Side-chain replacements in a minibinder for a Roadblock/LAMTOR2 protein

The target is a Roadblock/LAMTOR2 domain-containing protein from the Asgard group.

Target sequence: MEDIETILSDFSQSTGVNTIVVASRSGIPIETFAPDDSEDLKEALSAAASGIIHISEYVSDLLQFKGVRDIQINVPGDKHIVAVSAGQNALVMAVLEGEAYVSQAITLVFIAQKIERILAKKPELLPPGDKYIPDYDEDFDENLIIPDIPED

Starting binder sequence: NRILRMARDQIKVVKVLKRIAVHRKLGLKAMKNKMSEEEIKETWKELKEEMKEELKEIYEELVEEFEEAEQ

Backbone model:
């Protein structure tokens, strides 16, 4: 079975992309490639990817759409930050560069699907909390703790 | 009622971010302390109630701040 590190290494080798994060949906790093390989950067990118994906899902829900395929943040210097979900338990984010970024983003979606399958077969790679904390909790997620707003 | 609606809309975004942060915190604690399934579920119940109280406090502060801005 191909492991996550090999998948990311192969993608990095073939594309030149060297900033890649695979994290749990709560933002705990599973596997990362970062420019200076610092633990602080790995953790910051993982937390940010989690926030980006969850807020995007909130926006999609507000507009009554069905989920989020990907998120793209275009920054100066022909760089593109792309985030995608890897099933219900993980996420992938990478910094893509140049005109080839569109094909790289498509490849990243396929990589996320491979990662989803790996994590389904090896759930021990996920943080233990992810298994036992509900993705949805009606008491918390549907109920606002604020009073009804009076009419004008 | 516009100020109340603005604060409500903002707290919904804060709730998303707060839930992520608490989920991550519990996940890290569970890994470090090798928590059992029962311990994780019980801790989540406690953190959920703490989050509700904190969100209520943040909502009330937002209402006050937005009222000051419109003065």
């Amino acid at each position: 079975m191909e492991d996550i590190e090999t998948i990311l290494s192969d993608f990095s080798q073939s594309t030149g992309v060297n900033t890649i994060v695979v994290a749990s949906r709560s933002g705990i790093p599973i596997e990362t490639f970062a420019p200076d390989d610092s633990e602080d950067l790995k953790e910051a990118l993982s937390a940010a990817a989690s926030g980006i994906i969850h807020i995007s899902e909130y926006v999609s829900d507000l507009l009554q759409f069905k989920g989020v395929r990907d998120i793209q943040i275009n920054v100066p210097g022909d760089k593109h930050i792309v985030a995608v979900s890897a099933g219900q338990n993980a996420l992938v984010m990478a910094v893509l560069e140049g005109e080839a970024y569109v094909s790289q983003a498509i490849t990243l979606v396929f990589i996320a699907q491979k990662i989803e399958r790996i994590l389904a077969k090896k759930p021990e790679l996920l943080p233990p909390g992810d298994k036992y904390i509900p993705d949805y909790d009606e008491d918390f997620d549907e109920n606002l703790i604020i009073p009804d707003i009076p009419e004008d | 009622n516009r100020i109340l609606r603005m604060a409500r809309d903002q707290i919904k975004v804060v709730k998303v971010l707060k839930r992520i942060a608490v989920h991550r915190k519990l996940g890290l604690k569970a890994m470090k302390n090798k928590m059992s399934e029962e311990e994780i579920k019980e801790t989540w119940k406690e953190l959920k109630e703490e989050m509700k109280e904190e969100l209520k406090e943040i909502y009330e502060e937002l209402v006050e701040e937005f009222e000051e801005a419109e003065q």

All structures and outcomes here are computed rather than measured, with each effect judged by comparing predicted interfaces.

Q: The first step makes a replacement in each of the binder's helices, L28D/I40T. How does it compare with the start?

A: The pair is predicted to impair binding and is not kept. Binder L28 originally rests against target I28, and binder I40 against target G129 and Y132. The variant cannot be placed reliably on the target, so its contacts are unknown. Polar side chains probably suit these largely nonpolar partners less well, but neither replacement can be blamed alone.

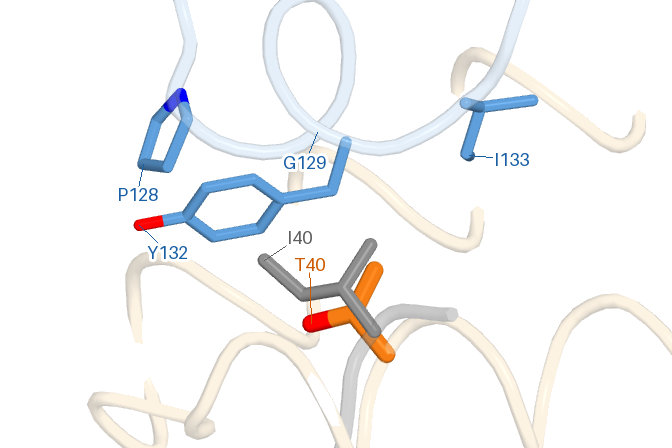
I40T near target P128, G129, Y132 and I133, with the old side chain gray, the new one orange and target residues blue. Each close-up shows one of several predicted models, with close polar atoms joined by dashes; the discussion ignores those that don't recur across predictions.

Q: What does R5I/L26F, in the first helix, do to the starting design?

A: It is predicted to impair binding greatly, so the start stands. Binder R5 lies against target I149 and forms a salt bridge with target D152, while binder L26 touches target I133. Isoleucine cannot make that bridge, and phenylalanine needs more room than leucine. Either could matter, though there is no trustworthy model of the new complex to check.

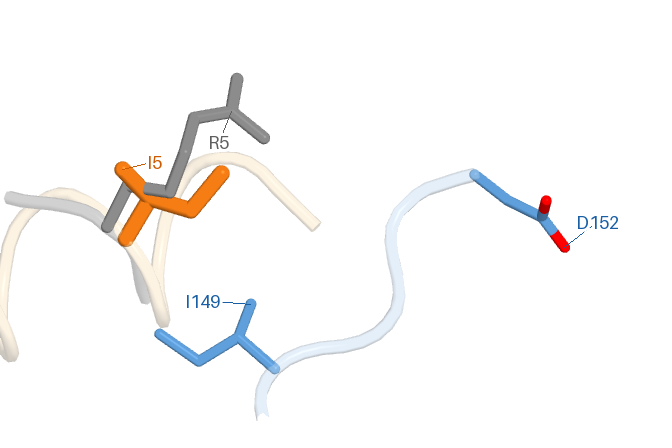
R5I with target I149 and D152.

Q: Binder G27, in the first helix, has no side chain. What follows from G27V?

A: Predicted binding is about the same, and glycine stays. Where glycine only grazes target I28 and P127, valine settles against both and reaches G129 and D130. Meanwhile binder H23 gains a hydrogen bond to the backbone of target G129, but binder N1 loses its bond to target P150 and binder M31 leaves target I28. The gains and losses may cancel.

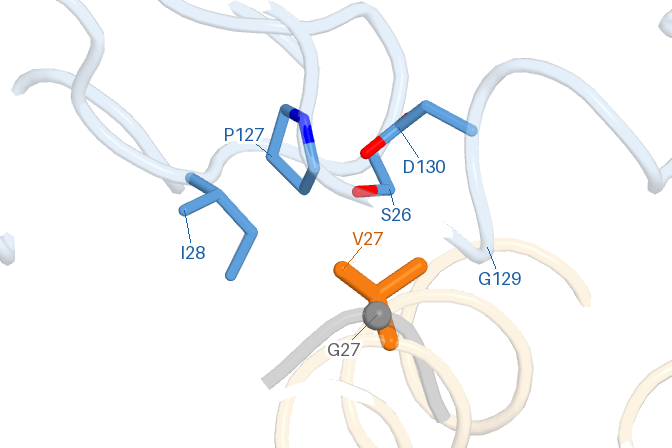
G27V with target S26, I28, P127, G129 and D130.

Q: How does the design respond to K52A in the second helix?

A: Modelled binding hardly changes, and the replacement is set aside. The lysine forms a salt bridge with target D139 and leans on F140 and I145, whereas alanine touches target L144 and I145. The bridge appears dispensable, as ion pairs exposed to water often are.

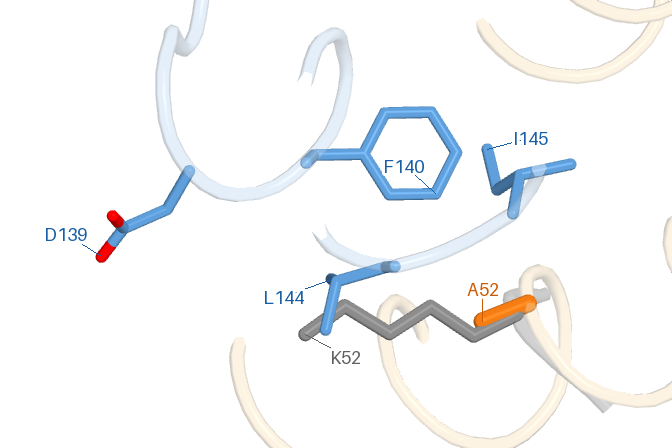
K52A with target D139, F140, L144 and I145.

Q: What happens when L26F is made alone?

A: This is predicted to impair binding, and leucine is retained. Binder L26 sits against target I133, and with phenylalanine no dependable bound arrangement emerges. The rigid ring may fit this spot poorly. Since R5I/L26F fares worse still, R5I probably carries a cost of its own.

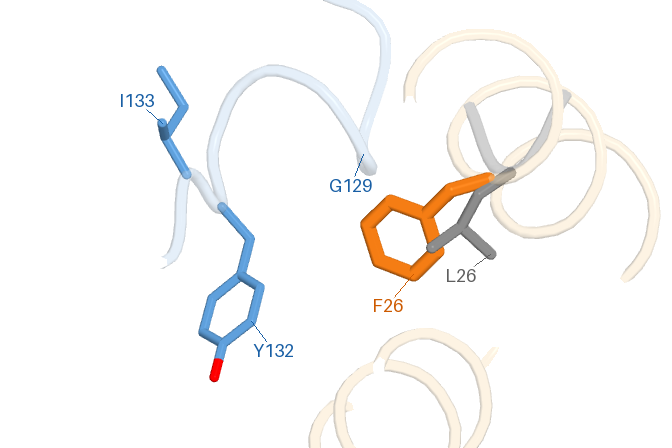
L26F with target G129, Y132 and I133.

Q: Back at binder position 27, what is the effect of G27S?

A: It is predicted to improve binding and gives the best design so far. In place of glycine's glancing contacts, serine nestles against target G129 and hydrogen bonds to the backbone and side chain of target D130. Binder H23 moves its own hydrogen bond from target D130 to the backbone of G129. As valine brings no benefit here, the small polar hydroxyl is a likelier cause than simple filling of space.

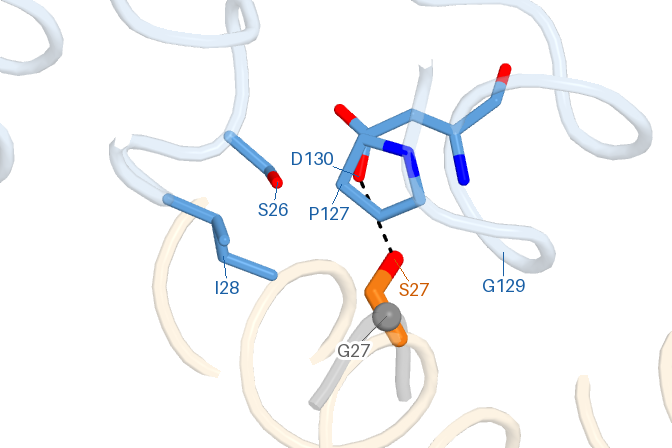
G27S with target S26, I28, P127, G129 and D130.

Q: With binder S27 carried forward, how does R19K in the first helix fare?

A: The replacement is predicted to impair binding and is dropped. Arginine hydrogen bonds to the target backbone at P134 and D135 while lying against F140. Lysine keeps the charge and the F140 contact but not the bonds. This suggests that the target loop favors arginine's broad guanidinium group, which can reach neighboring carbonyls together.

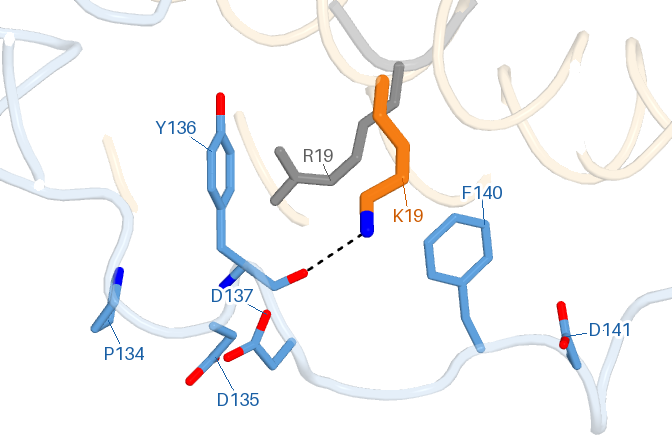
R19K with target P134, D135, Y136, D137, F140 and D141.

Q: What comes of K12V, earlier in the same helix?

A: Binding is predicted to be greatly impaired, so lysine stays. Both side chains touch target Y58, so that contact does not explain the result. Elsewhere, binder I20 parts from target S26 and S50, and binder E49 comes near the like-charged target D139, although binder K52 gains a salt bridge there. Valine, branched close to the backbone, is a poorer helix former and might shift how the helix sits.

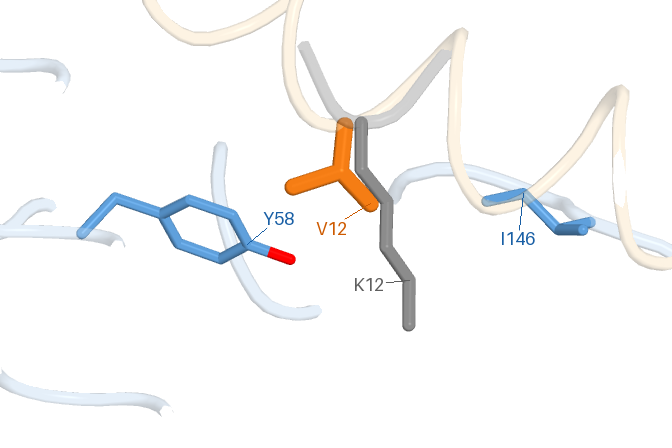
K12V with target Y58 and I146.

Q: The next step, N1D, alters the binder's N-terminal tip. What is the result?

A: It is predicted to impair binding and is not adopted. Asparagine touches target I149 and hydrogen bonds to the backbone of P150, whereas aspartate merely brushes target D152. Binder L4 also slips from target I149 to P150. Aspartate's side chain cannot donate a hydrogen bond, and its charge may be unwelcome beside the target's acidic tail.

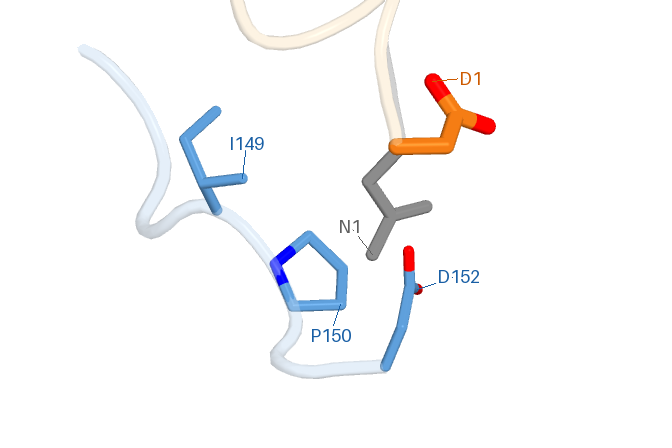
N1D with target I149, P150 and D152.

Q: K15A/K41E replaces a lysine in each helix. How does it compare with the best design so far?

A: Together they are predicted to impair binding, and both lysines remain. Binder K15 lies on target F140 and pairs with D141, while alanine makes no lasting contact. Binder position 41 only skims the target with either residue. The contacts point toward K15A, but K41E also adds negative charge against an acidic target, and this step cannot separate them.

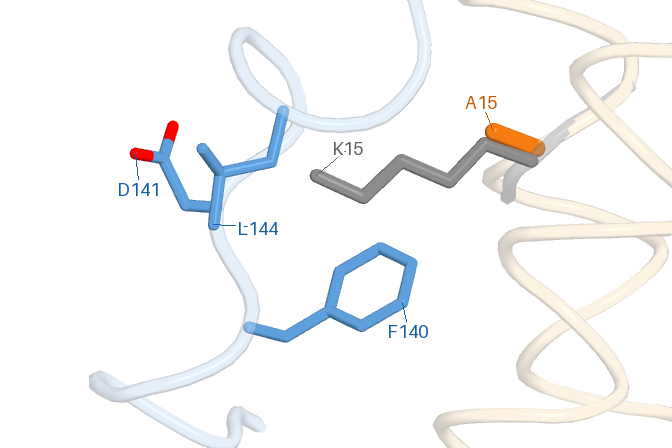
K15A with target F140, D141 and L144.

Q: What does an aromatic ring in the second helix do, through I40F?

A: The ring is predicted to impair binding, so isoleucine is kept. Phenylalanine retains the contacts with target P128, Y132 and I133 and adds G129. However, binder S27 loses its contact with target G129 and its bond to the D130 backbone. The larger side chain may gain its place at the serine's expense.

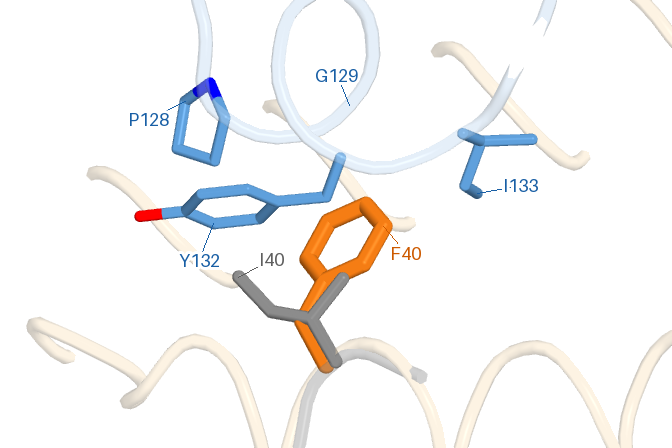
I40F with target P128, G129, Y132 and I133.

Q: And what of I40V/K52W, also in the second helix?

A: Predicted binding is essentially unchanged, and neither is carried forward. Valine still meets target Y132 and I133 but no longer P128. Tryptophan stays on target F140 and exchanges N143 for L144 and I145. Given the K52A result, position 52 seems tolerant, although opposing effects could be hidden within this pair.

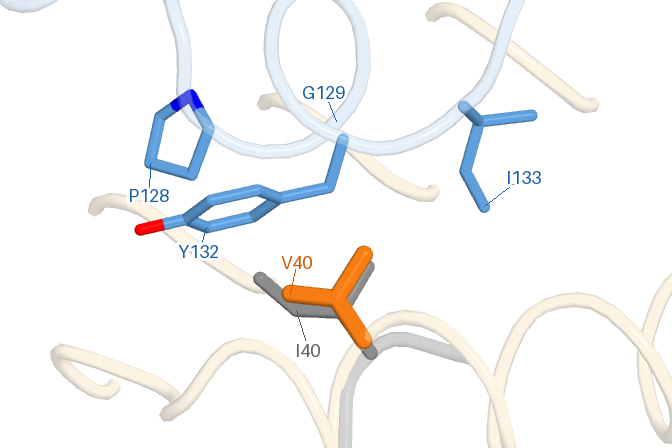
I40V with target P128, G129, Y132 and I133.

Q: How does N1S, which puts a small neutral residue at the tip, turn out?

A: Serine is predicted to impair binding, and asparagine stays. The new residue hydrogen bonds to target P150 and D152 through its backbone, but lacks asparagine's contact with I149. Binder R5 also comes off target I149. Both N1D and N1S thus reduce packing around that isoleucine, which may be their shared cost.

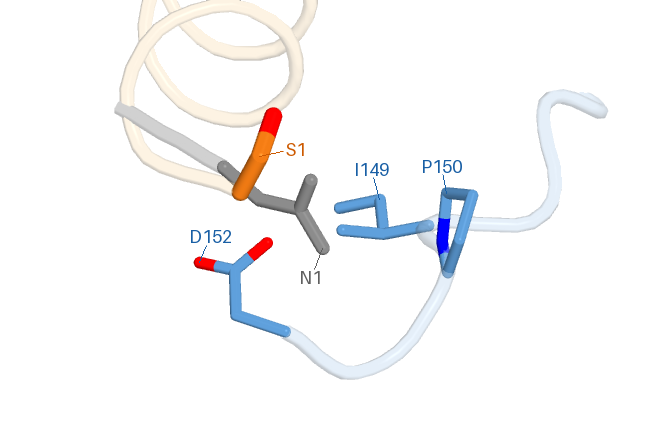
N1S with target I149, P150 and D152.

Q: H23I exchanges a polar ring in the first helix for a hydrocarbon side chain. What is expected?

A: It is predicted to improve binding and joins G27S in the best design so far. Histidine touches target S26, D130 and I133 and hydrogen bonds to the backbone of G129 and I133. Isoleucine simply fits against target S26, G129 and I133. Nearby, binder L26 regains target I133, binder A30 meets target P128, and binder S27 trades its bonds to target D130 for the G129 backbone. Nonpolar packing here seems to outweigh the hydrogen bonds given up.

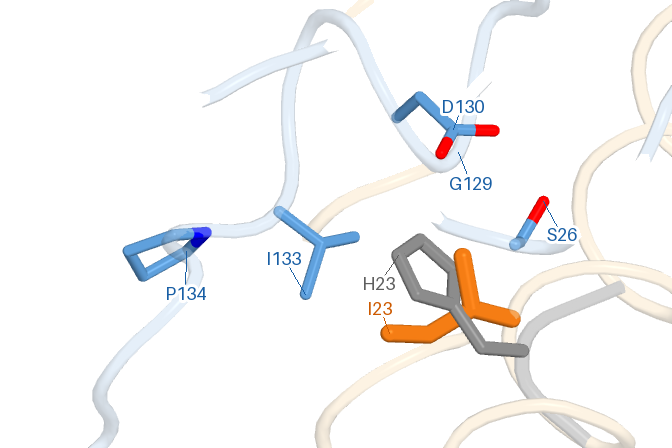
H23I with target S26, G129, D130, I133 and P134.

Q: On that background, what does the conservative pair I11V/I58L do?

A: The pair is predicted to improve binding, and both are carried forward. Binder position 11, in the first helix, touches target I146 before and after. Binder position 58, in the second, has no persistent target contact either way. Elsewhere, binder N1 stops resting on target P150 and binder K56 on target I145, so the contacts do not explain the gain. Leucine favors helices more than isoleucine and might steady the binder, but neither replacement is tested alone.

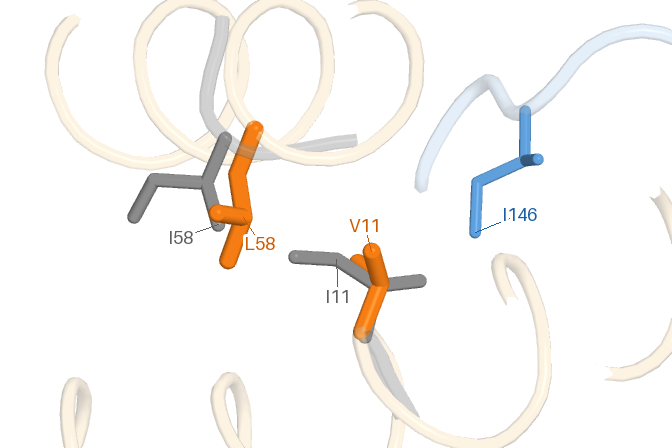
I11V/I58L with target I146.

Q: What is the effect of M31F, toward the end of the first helix?

A: It is predicted to impair binding, and methionine is retained. Binder M31 rests on target P128, while phenylalanine finds no stable partner on the target. A flexible chain can probably bend toward the proline in a way that a stiff ring cannot.

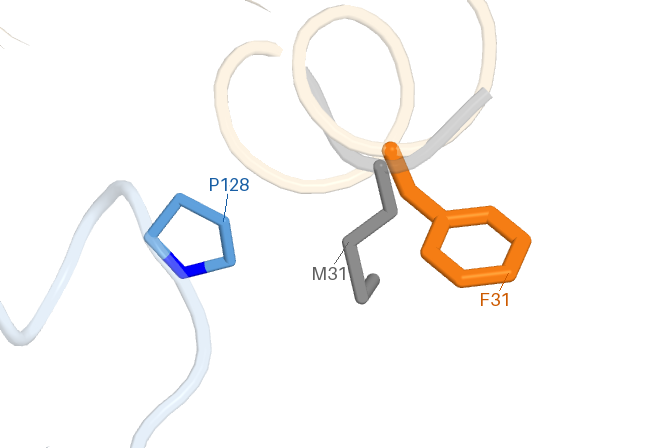
M31F with target P128.

The best design overall carries I11V/H23I/S27 in its first helix, the serine coming from G27S, and I58L in its second. It is predicted to bind far better than the start.

Its sequence: NRILRMARDQVKVVKVLKRIAVIRKLSLKAMKNKMSEEEIKETWKELKEEMKEELKELYEELVEEFEEAEQ

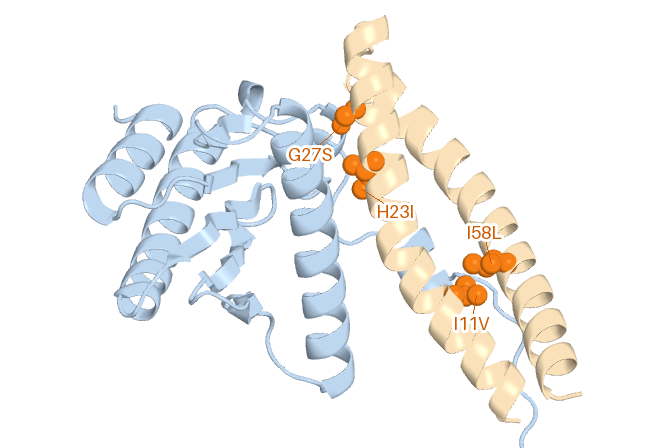
The whole final complex, with the target pale blue, the binder pale orange and the side chains changed by I11V/H23I/G27S/I58L as orange spheres.

Around the target's stretch from P128 to I133, the predictions favor aliphatic or flexible nonpolar side chains, namely binder I23, L26, M31 and I40, with a small hydrogen-bonding serine at 27. They favor binder R19 for the target backbone at P134 and D135, lysine over valine at binder position 12 beside target Y58, and probably binder K15 beside target F140 and D141. At the target's tail, around I149, they prefer binder N1 and probably R5. Binder V11 and L58 are favored as a pair, while position 52 appears permissive.

Other modelled contacts are not tested by replacement. Binder V16, L17 and I20 cover the target helix from S50 to Y58, and binder W44, K48, M51 and L55 line target I133, D137 and F140.

The predictions argue against phenylalanine at binder positions 26, 31 and 40, against making 28 and 40 polar together, and against lysine at 19 or serine at 1. Every step that adds an acidic residue also fares worse, though only N1D does so in isolation, so extra negative charge deserves caution against this acidic target.